# Nanobody substitutions against a bacterial helix-turn-helix domain-containing protein

Target, a helix-turn-helix domain-containing protein from bacteria (possibly one domain of it): MATKHLNQIDLAARWNISHRTLERWRWTGEGPRFVKLGGRVVYRLEDVEEYEREQIRASTADIPTKPAA

Starting nanobody, numbered sequentially along the chain: AVQLQASGGGFVQPGGSLRLSCAASGFTFSNYDMGWFRQAPGKEREFVSAIMSSDGSTYYADSVKGRFTISRDNSKNTVYLQMNSLRAEDTATYYCAAESSDYYYGRRPAFYWGQGTQVTVSS

Here is the predicted structure of the unmutated complex.
Amino acid sequence: MATKHLNQIDLAARWNISHRTLERWRWTGEGPRFVKLGGRVVYRLEDVEEYEREQIRASTADIPTKPAA
Amino acid sequence: AVQLQASGGGFVQPGGSLRLSCAASGFTFSNYDMGWFRQAPGKEREFVSAIMSSDGSTYYADSVKGRFTISRDNSKNTVYLQMNSLRAEDTATYYCAAESSDYYYGRRPAFYWGQGTQVTVSS
Repeated sequence: MATKHLNQIDLAARWNISHRTLERWRWTGEGPRFVKLGGRVVYRLEDVEEYEREQIRASTADIPTKPAA
Repeated sequence: AVQLQASGGGFVQPGGSLRLSCAASGFTFSNYDMGWFRQAPGKEREFVSAIMSSDGSTYYADSVKGRFTISRDNSKNTVYLQMNSLRAEDTATYYCAAESSDYYYGRRPAFYWGQGTQVTVSS
């Protein structure tokens, strides 16, 4: 069975943020782990969920809701 | 072979300006996202600025917004960082970076790195 992955569009939609926020976070290291393959960026679902859990523990808010624009 | 040659560092008084340059070779410059990072002694390397190849979008660390401007000149295969209103906390080694297209897994992309250029802001 294939590993569950989200592309940049899927993840942006999941968190209701812009893909530009994800681009910035990749450069700053603020976001979840990702895979770069050929020029494509994909996120493993388990890494996305790990990030969500980290943000809940680090904040009184639920999952990350940083709006892009 | 990918080469990134950063230059333009130096000593400057607070409030002064410097322009860093990074000349690139060994790849198709116009296809690569470019950026600048910096590292002060005893600190982790931190993001300063990036400029995207696709649409020229720019990103800045909060600490430099309004003072630093990243730009690129595809005809000269060069990326620039104009640093204005310099402060003592801007003192660091500045590194030019190009985002690699190689396979990578982690929290930040794999980068090709240039040699650093020292910026020292001293009162």

All structures and binding changes described here were predicted by computer, not measured.

## 1. M52E, E99D and Y105E

The first design combined M52E in CDR2 with E99D and Y105E in CDR3, and was predicted to bind far worse than the starting nanobody, which remained the reference. Originally, M52 lay against target W27 and E99 formed a salt bridge with target K36. Y105 covered target R33, F34, V35, R44 and D47, hydrogen bonding to the last.

The variant could not be placed reliably on the target. New negative charges beside a tryptophan and an aspartate could have been costly, as could the shorter reach of D99, but these effects were not separated.

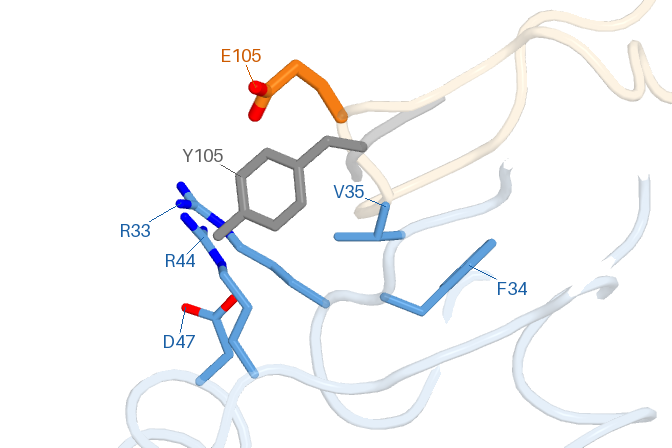
Y105E beside target R33, F34, V35, R44 and D47, with the old side chain in gray, the new one in orange and target residues in blue. The close-ups each come from a single predicted structure, whose polar contacts are dashed; only those that persist from model to model count as bonds in the text.

## 2. D102E

D102E in CDR3 left predicted binding about the same. Both aspartate and glutamate only grazed target K36, so lengthening the acid by one methylene group produced no new salt bridge. The substitution was not kept.

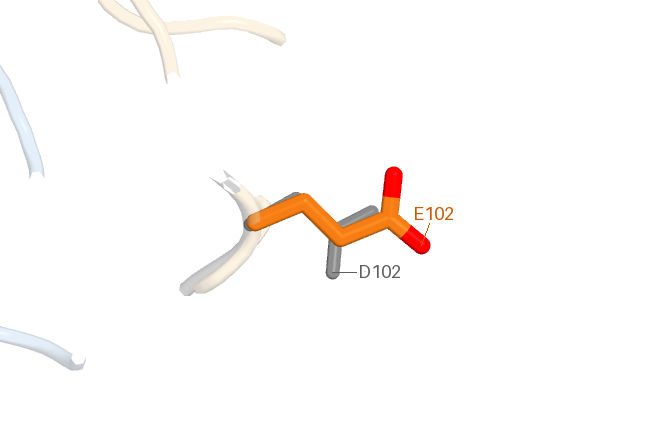
D102E, with no target residue close enough to be drawn.

## 3. Y59R, G106P and R108Y

With Y59R in CDR2 and G106P and R108Y in CDR3, the design came out far behind in the prediction and was dropped. In the reference, Y59 rested against target R20 and R24 and hydrogen bonded to target E23. G106 shared a backbone hydrogen bond with target F34, while R108 made only glancing contacts.

No dependable binding position emerged. Arginine at 59 may have been repelled by the two target arginines, and proline at 106, which lacks an amide hydrogen and restricts the backbone, may have disrupted the pairing. Neither was tested alone.

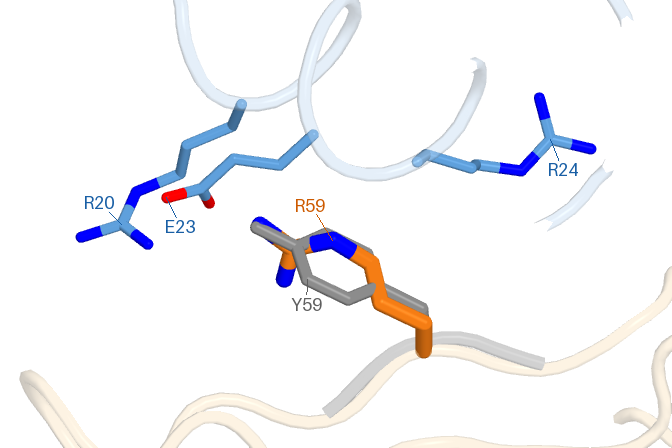
Y59R near target R20, E23 and R24, with the variant laid onto the earlier design's pose.

## 4. G106A

G106A was predicted to be tolerated, with no real gain, so the reference stood. Alanine kept the backbone hydrogen bond with target F34, although neighboring binder Y105 lost its contact with that residue. Pairing with this target strand apparently did not require the flexibility of glycine.

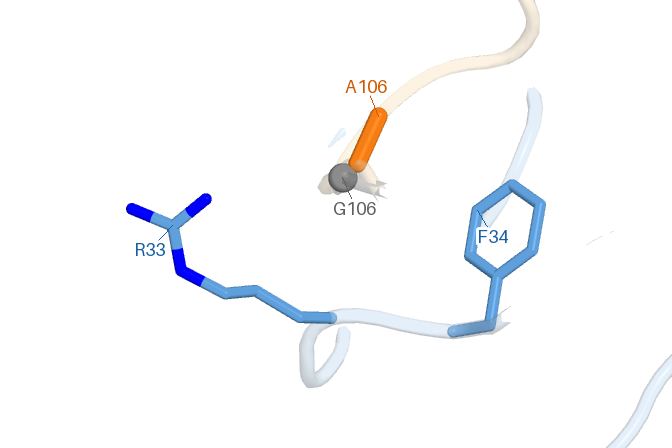
G106A beside target R33 and F34.

## 5. Y105I

The Y105I design came out level with the reference in the prediction and was not carried forward. Isoleucine still touched target V35 and R44 but gave up the tyrosine's contacts with target R33, F34 and D47, including the hydrogen bond. Binder R107 also no longer held its positive charge close to target R33. Hydrophobic contact near V35 may have been sufficient, or reduced repulsion may have offset the losses.

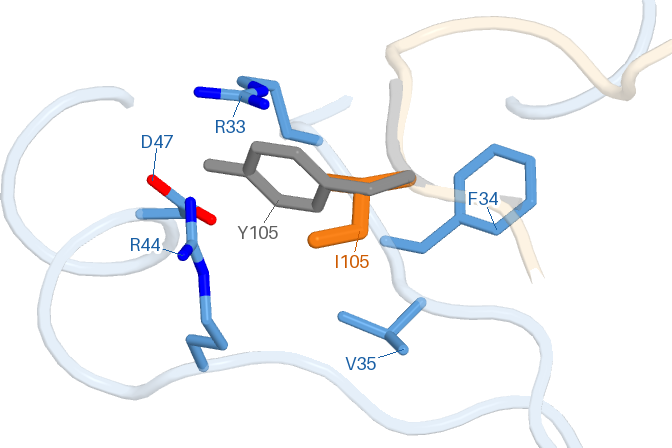
Y105I among target R33, F34, V35, R44 and D47.

## 6. G106D

G106D made no appreciable difference to predicted binding, and the reference was unchanged. The backbone hydrogen bond with target F34 persisted, and binder M52 gained a contact with target E23. The aspartate formed no salt bridge with nearby target R33, again suggesting that this position contributed mainly through its backbone.

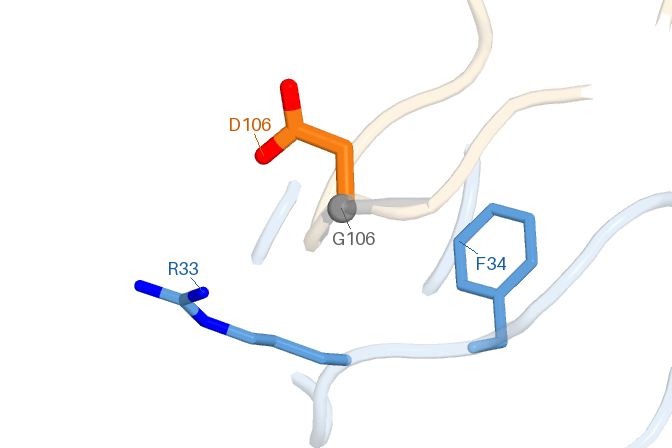
G106D beside target R33 and F34.

## 7. D33F

D33F in CDR1 brought a large predicted loss and was discarded. The aspartate had only brushed target W27, and the variant gave no trustworthy complex. Phenylalanine can stack with tryptophan, but W27 was already surrounded by binder F37, F47, A50, M52 and F111, so there may have been no room for another ring.

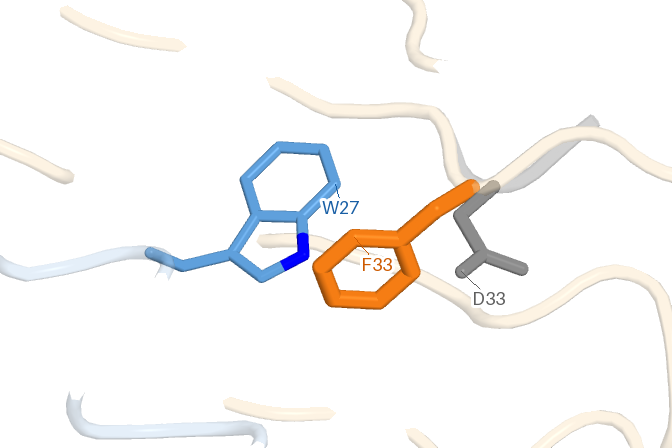
D33F near target W27, with the variant laid onto the earlier design's pose.

## 8. G35I

G35I, also in CDR1, was predicted to be severely damaging and was not kept. Glycine had made marginal contact with target W27, and the isoleucine variant could not be positioned with confidence. The absence of a side chain here probably left space for the tryptophan, which a bulky, branched residue would have occupied.

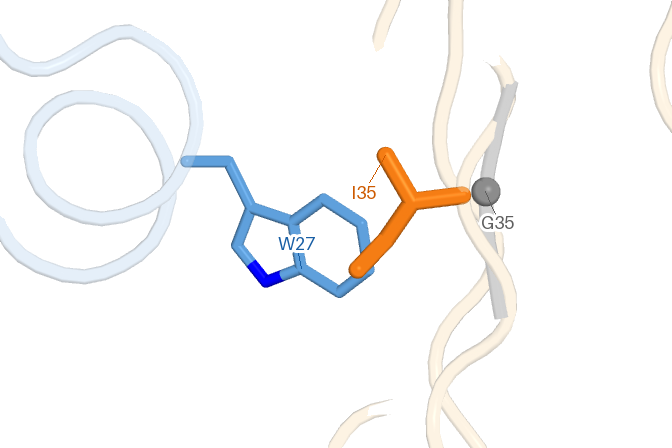
G35I near target W27, with the variant superimposed on the earlier design's pose.

## 9. S101L

S101L in CDR3 came out ahead in the prediction, and this design became the reference. Serine had skimmed target K36, G38 and G39, whereas leucine made no consistent target contact. Elsewhere, binder M52 gained contact with target E23, and binder K65 came close to the like charge of target R24. These contacts did not readily explain the gain.

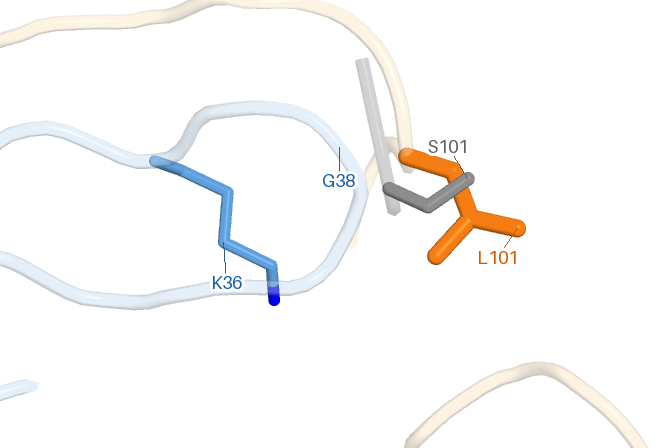
S101L near target K36 and G38.

## 10. D33L, E99W and G106Y

Adding D33L, E99W and G106Y to the S101L reference gave a large predicted loss, and none was retained. In that reference, D33 and E99 both touched target W27, E99 formed its salt bridge with target K36, and G106 paired with the backbone of target F34.

The variant had no reliable bound arrangement. All three side chains had become bulkier, two of them beside W27, so crowding was a plausible cause, though it could not be assigned to any one substitution.

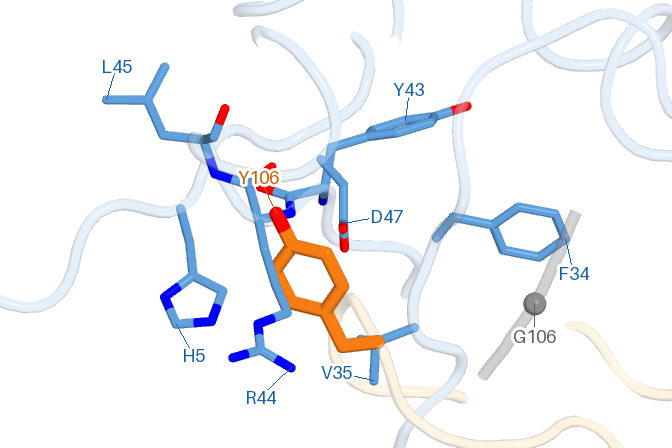
G106Y amid target residues including F34, V35, R44 and D47, with the variant laid onto the earlier design's pose.

## 11. E99M

The E99M design was predicted to bind better and became the reference, now carrying E99M and S101L. Methionine gave up the salt bridge with target K36 but lay against both that lysine and target W27. Binder T58 gained a hydrogen bond to target R20 through the backbone, and binder K65 was no longer near target R24. Binder Y59 lost its hydrogen bond to target E23, and binder Y104 its packing against target K36.

A flexible, nonpolar side chain may have suited the space between the tryptophan ring and the lysine's hydrocarbon stem better than a carboxylate, which is costly to remove from water.

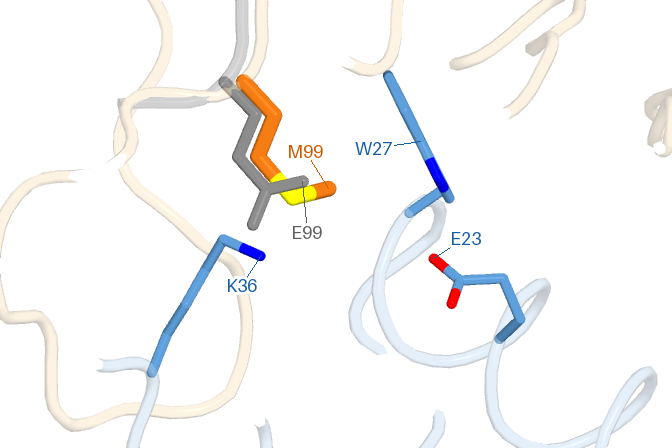
E99M with target E23, W27 and K36.

## 12. M34W, L101T and G106F

M34W in CDR1, together with L101T and G106F, put the design far behind in the prediction, and the reference stayed. Beforehand, binder M34 scarcely reached target W27 and G106 paired with target F34. L101 had by now settled against target G38, with a hydrogen bond between their backbones.

The new contacts were too uncertain to read. Position 34 usually points into a nanobody's core, where tryptophan might disturb the fold, but losing the leucine or adding a ring at 106 could also have contributed.

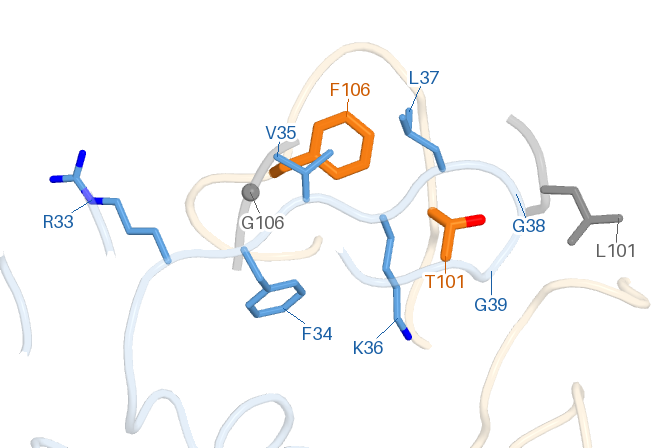
G106F and L101T along the target segment from R33 to G39.

## 13. Y103M, R107L and P109H

The CDR3 combination Y103M, R107L and P109H was predicted to bind far worse and was set aside. Y103 had contacted target V35 and L37. Methionine instead met target F34 and K36 and made the backbone hydrogen bond with K36 that binder Y104 lost. R107 had formed a salt bridge with target E54, hydrogen bonded to the backbone of target G31 and leaned on target R33 despite their like charges, whereas leucine only grazed target F34. Histidine at 109 lost the proline's contact with F34 and found no stable replacement.

Binder Y105 also left target V35, suggesting that the loop had slipped along the strand. New interactions elsewhere, including binder D55 with target R20 and binder Y59 with target E23, did not compensate. Losing the arginine's polar anchors may have mattered, but that substitution was not isolated.

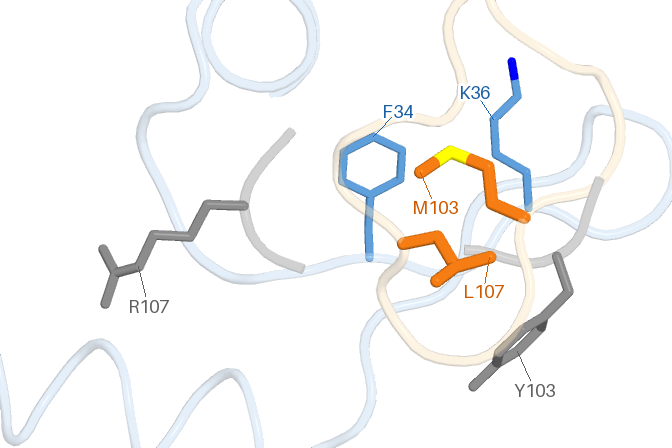
R107L and Y103M near target F34 and K36, with the old binder laid onto the new pose.

## 14. D102S

D102S was predicted to be damaging, so aspartate was retained. Both residues made only faint contact with target K36, leaving the loss unexplained by direct contacts. Since glutamate had been tolerated in design 2, a negative charge here may have helped through longer-range attraction to the lysine.

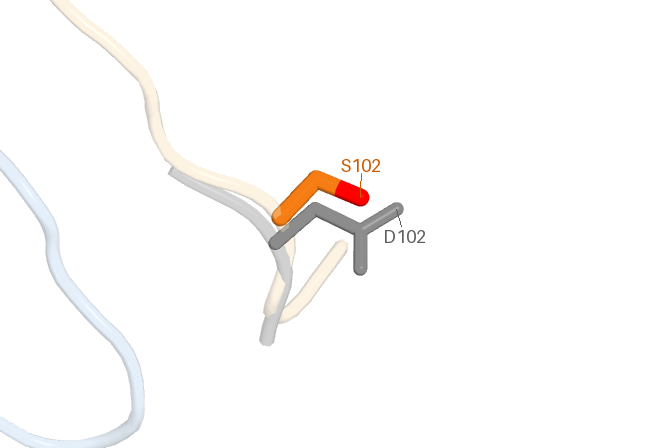
D102S, with no target residue near enough to be shown.

## 15. Y104T

Y104T in CDR3 was predicted to be neutral and did not replace the reference. Threonine preserved the backbone hydrogen bond with target K36, suggesting that the aromatic ring was dispensable. In CDR2, Y59 regained its hydrogen bond to target E23 while T58 lost its bond to target R20.

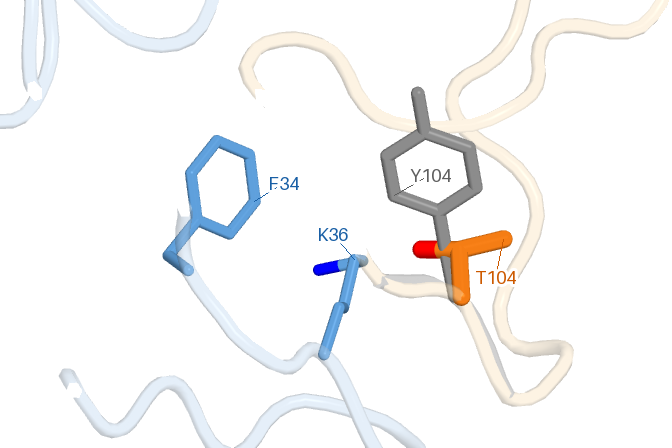
Y104T beside target F34 and K36.

## 16. S57A, Y104T and P109G

S57A in CDR2, combined with Y104T and P109G in CDR3, produced a predicted gain, and all three were kept. Alanine gave up the serine's hydrogen bond to target R20, and T104 maintained the backbone pairing with target K36. Glycine at 109 exchanged the proline's contact with target F34 for a hydrogen bond between its own backbone and that of target R26.

Binder D55 recovered its salt bridge with target R20, binder Y59 hydrogen bonded to target E23, and binder R107 reached target G29. The contacts of binder D33 with target W27 and binder T58 with target R20 disappeared. Replacing proline frees an amide hydrogen and loosens the backbone, which may have allowed the new bond. Y104T alone had been neutral, but the other two substitutions were never tested separately, so the gain belonged to the combination.

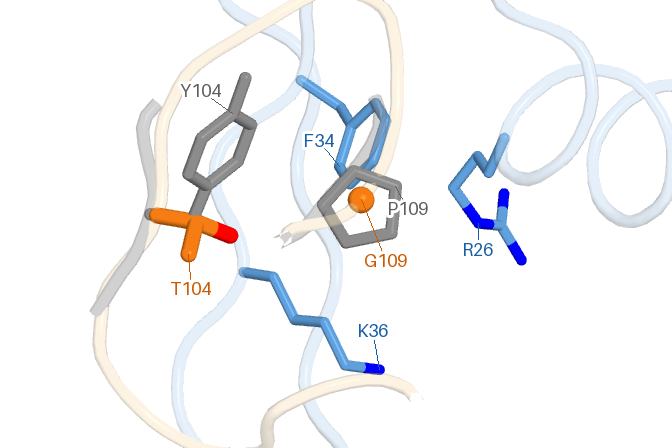
Y104T and P109G with target R26, F34 and K36.

## The final design and what the predictions favored

Design 16 was the best overall, carrying S57A, E99M, S101L, Y104T and P109G. It was predicted to bind far better than the starting nanobody, with moderate confidence in the modelled interface.

Final nanobody: AVQLQASGGGFVQPGGSLRLSCAASGFTFSNYDMGWFRQAPGKEREFVSAIMSSDGATYYADSVKGRFTISRDNSKNTVYLQMNSLRAEDTATYYCAAMSLDYTYGRRGAFYWGQGTQVTVSS

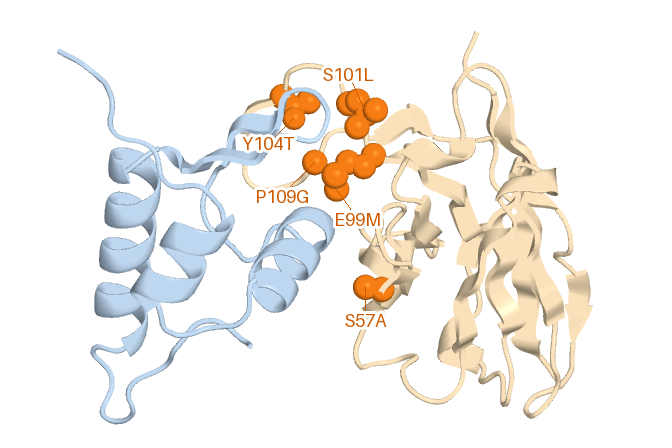
The whole final complex, with the target in pale blue, the binder in pale orange and side chains that differ from the start as orange spheres.

The predictions favored a roomy, nonpolar pocket for target W27, lined by binder framework residues F37 and F47 and loop residues A50, M52, M99 and F111. Methionine was preferred to glutamate at 99, even at the cost of a salt bridge.

Along the target strand, the favored CDR3 relied on backbone hydrogen bonds, from L101, T104 and G106 to target G38, K36 and F34 respectively, with another from G109 to target R26 in the helix. Leucine was preferred to serine at 101. Position 104 accepted tyrosine or threonine, 105 tyrosine or isoleucine against target V35 and R44, and 106 glycine, alanine or aspartate. Around this core, the best model paired binder D55 with target R20 and binder R107 with target E54, laid binder Y59 across target R20, E23 and R24, and kept an acid at binder position 102.

The predictions argued most clearly against bulky residues at binder positions 33 and 35, and against removing the charge at 102. Proline or aromatic residues at 106, acids at 52 and 105, arginine at 59, aspartate or tryptophan at 99 and leucine at 107 were also suspect, although each appeared only within a combination predicted to be damaging.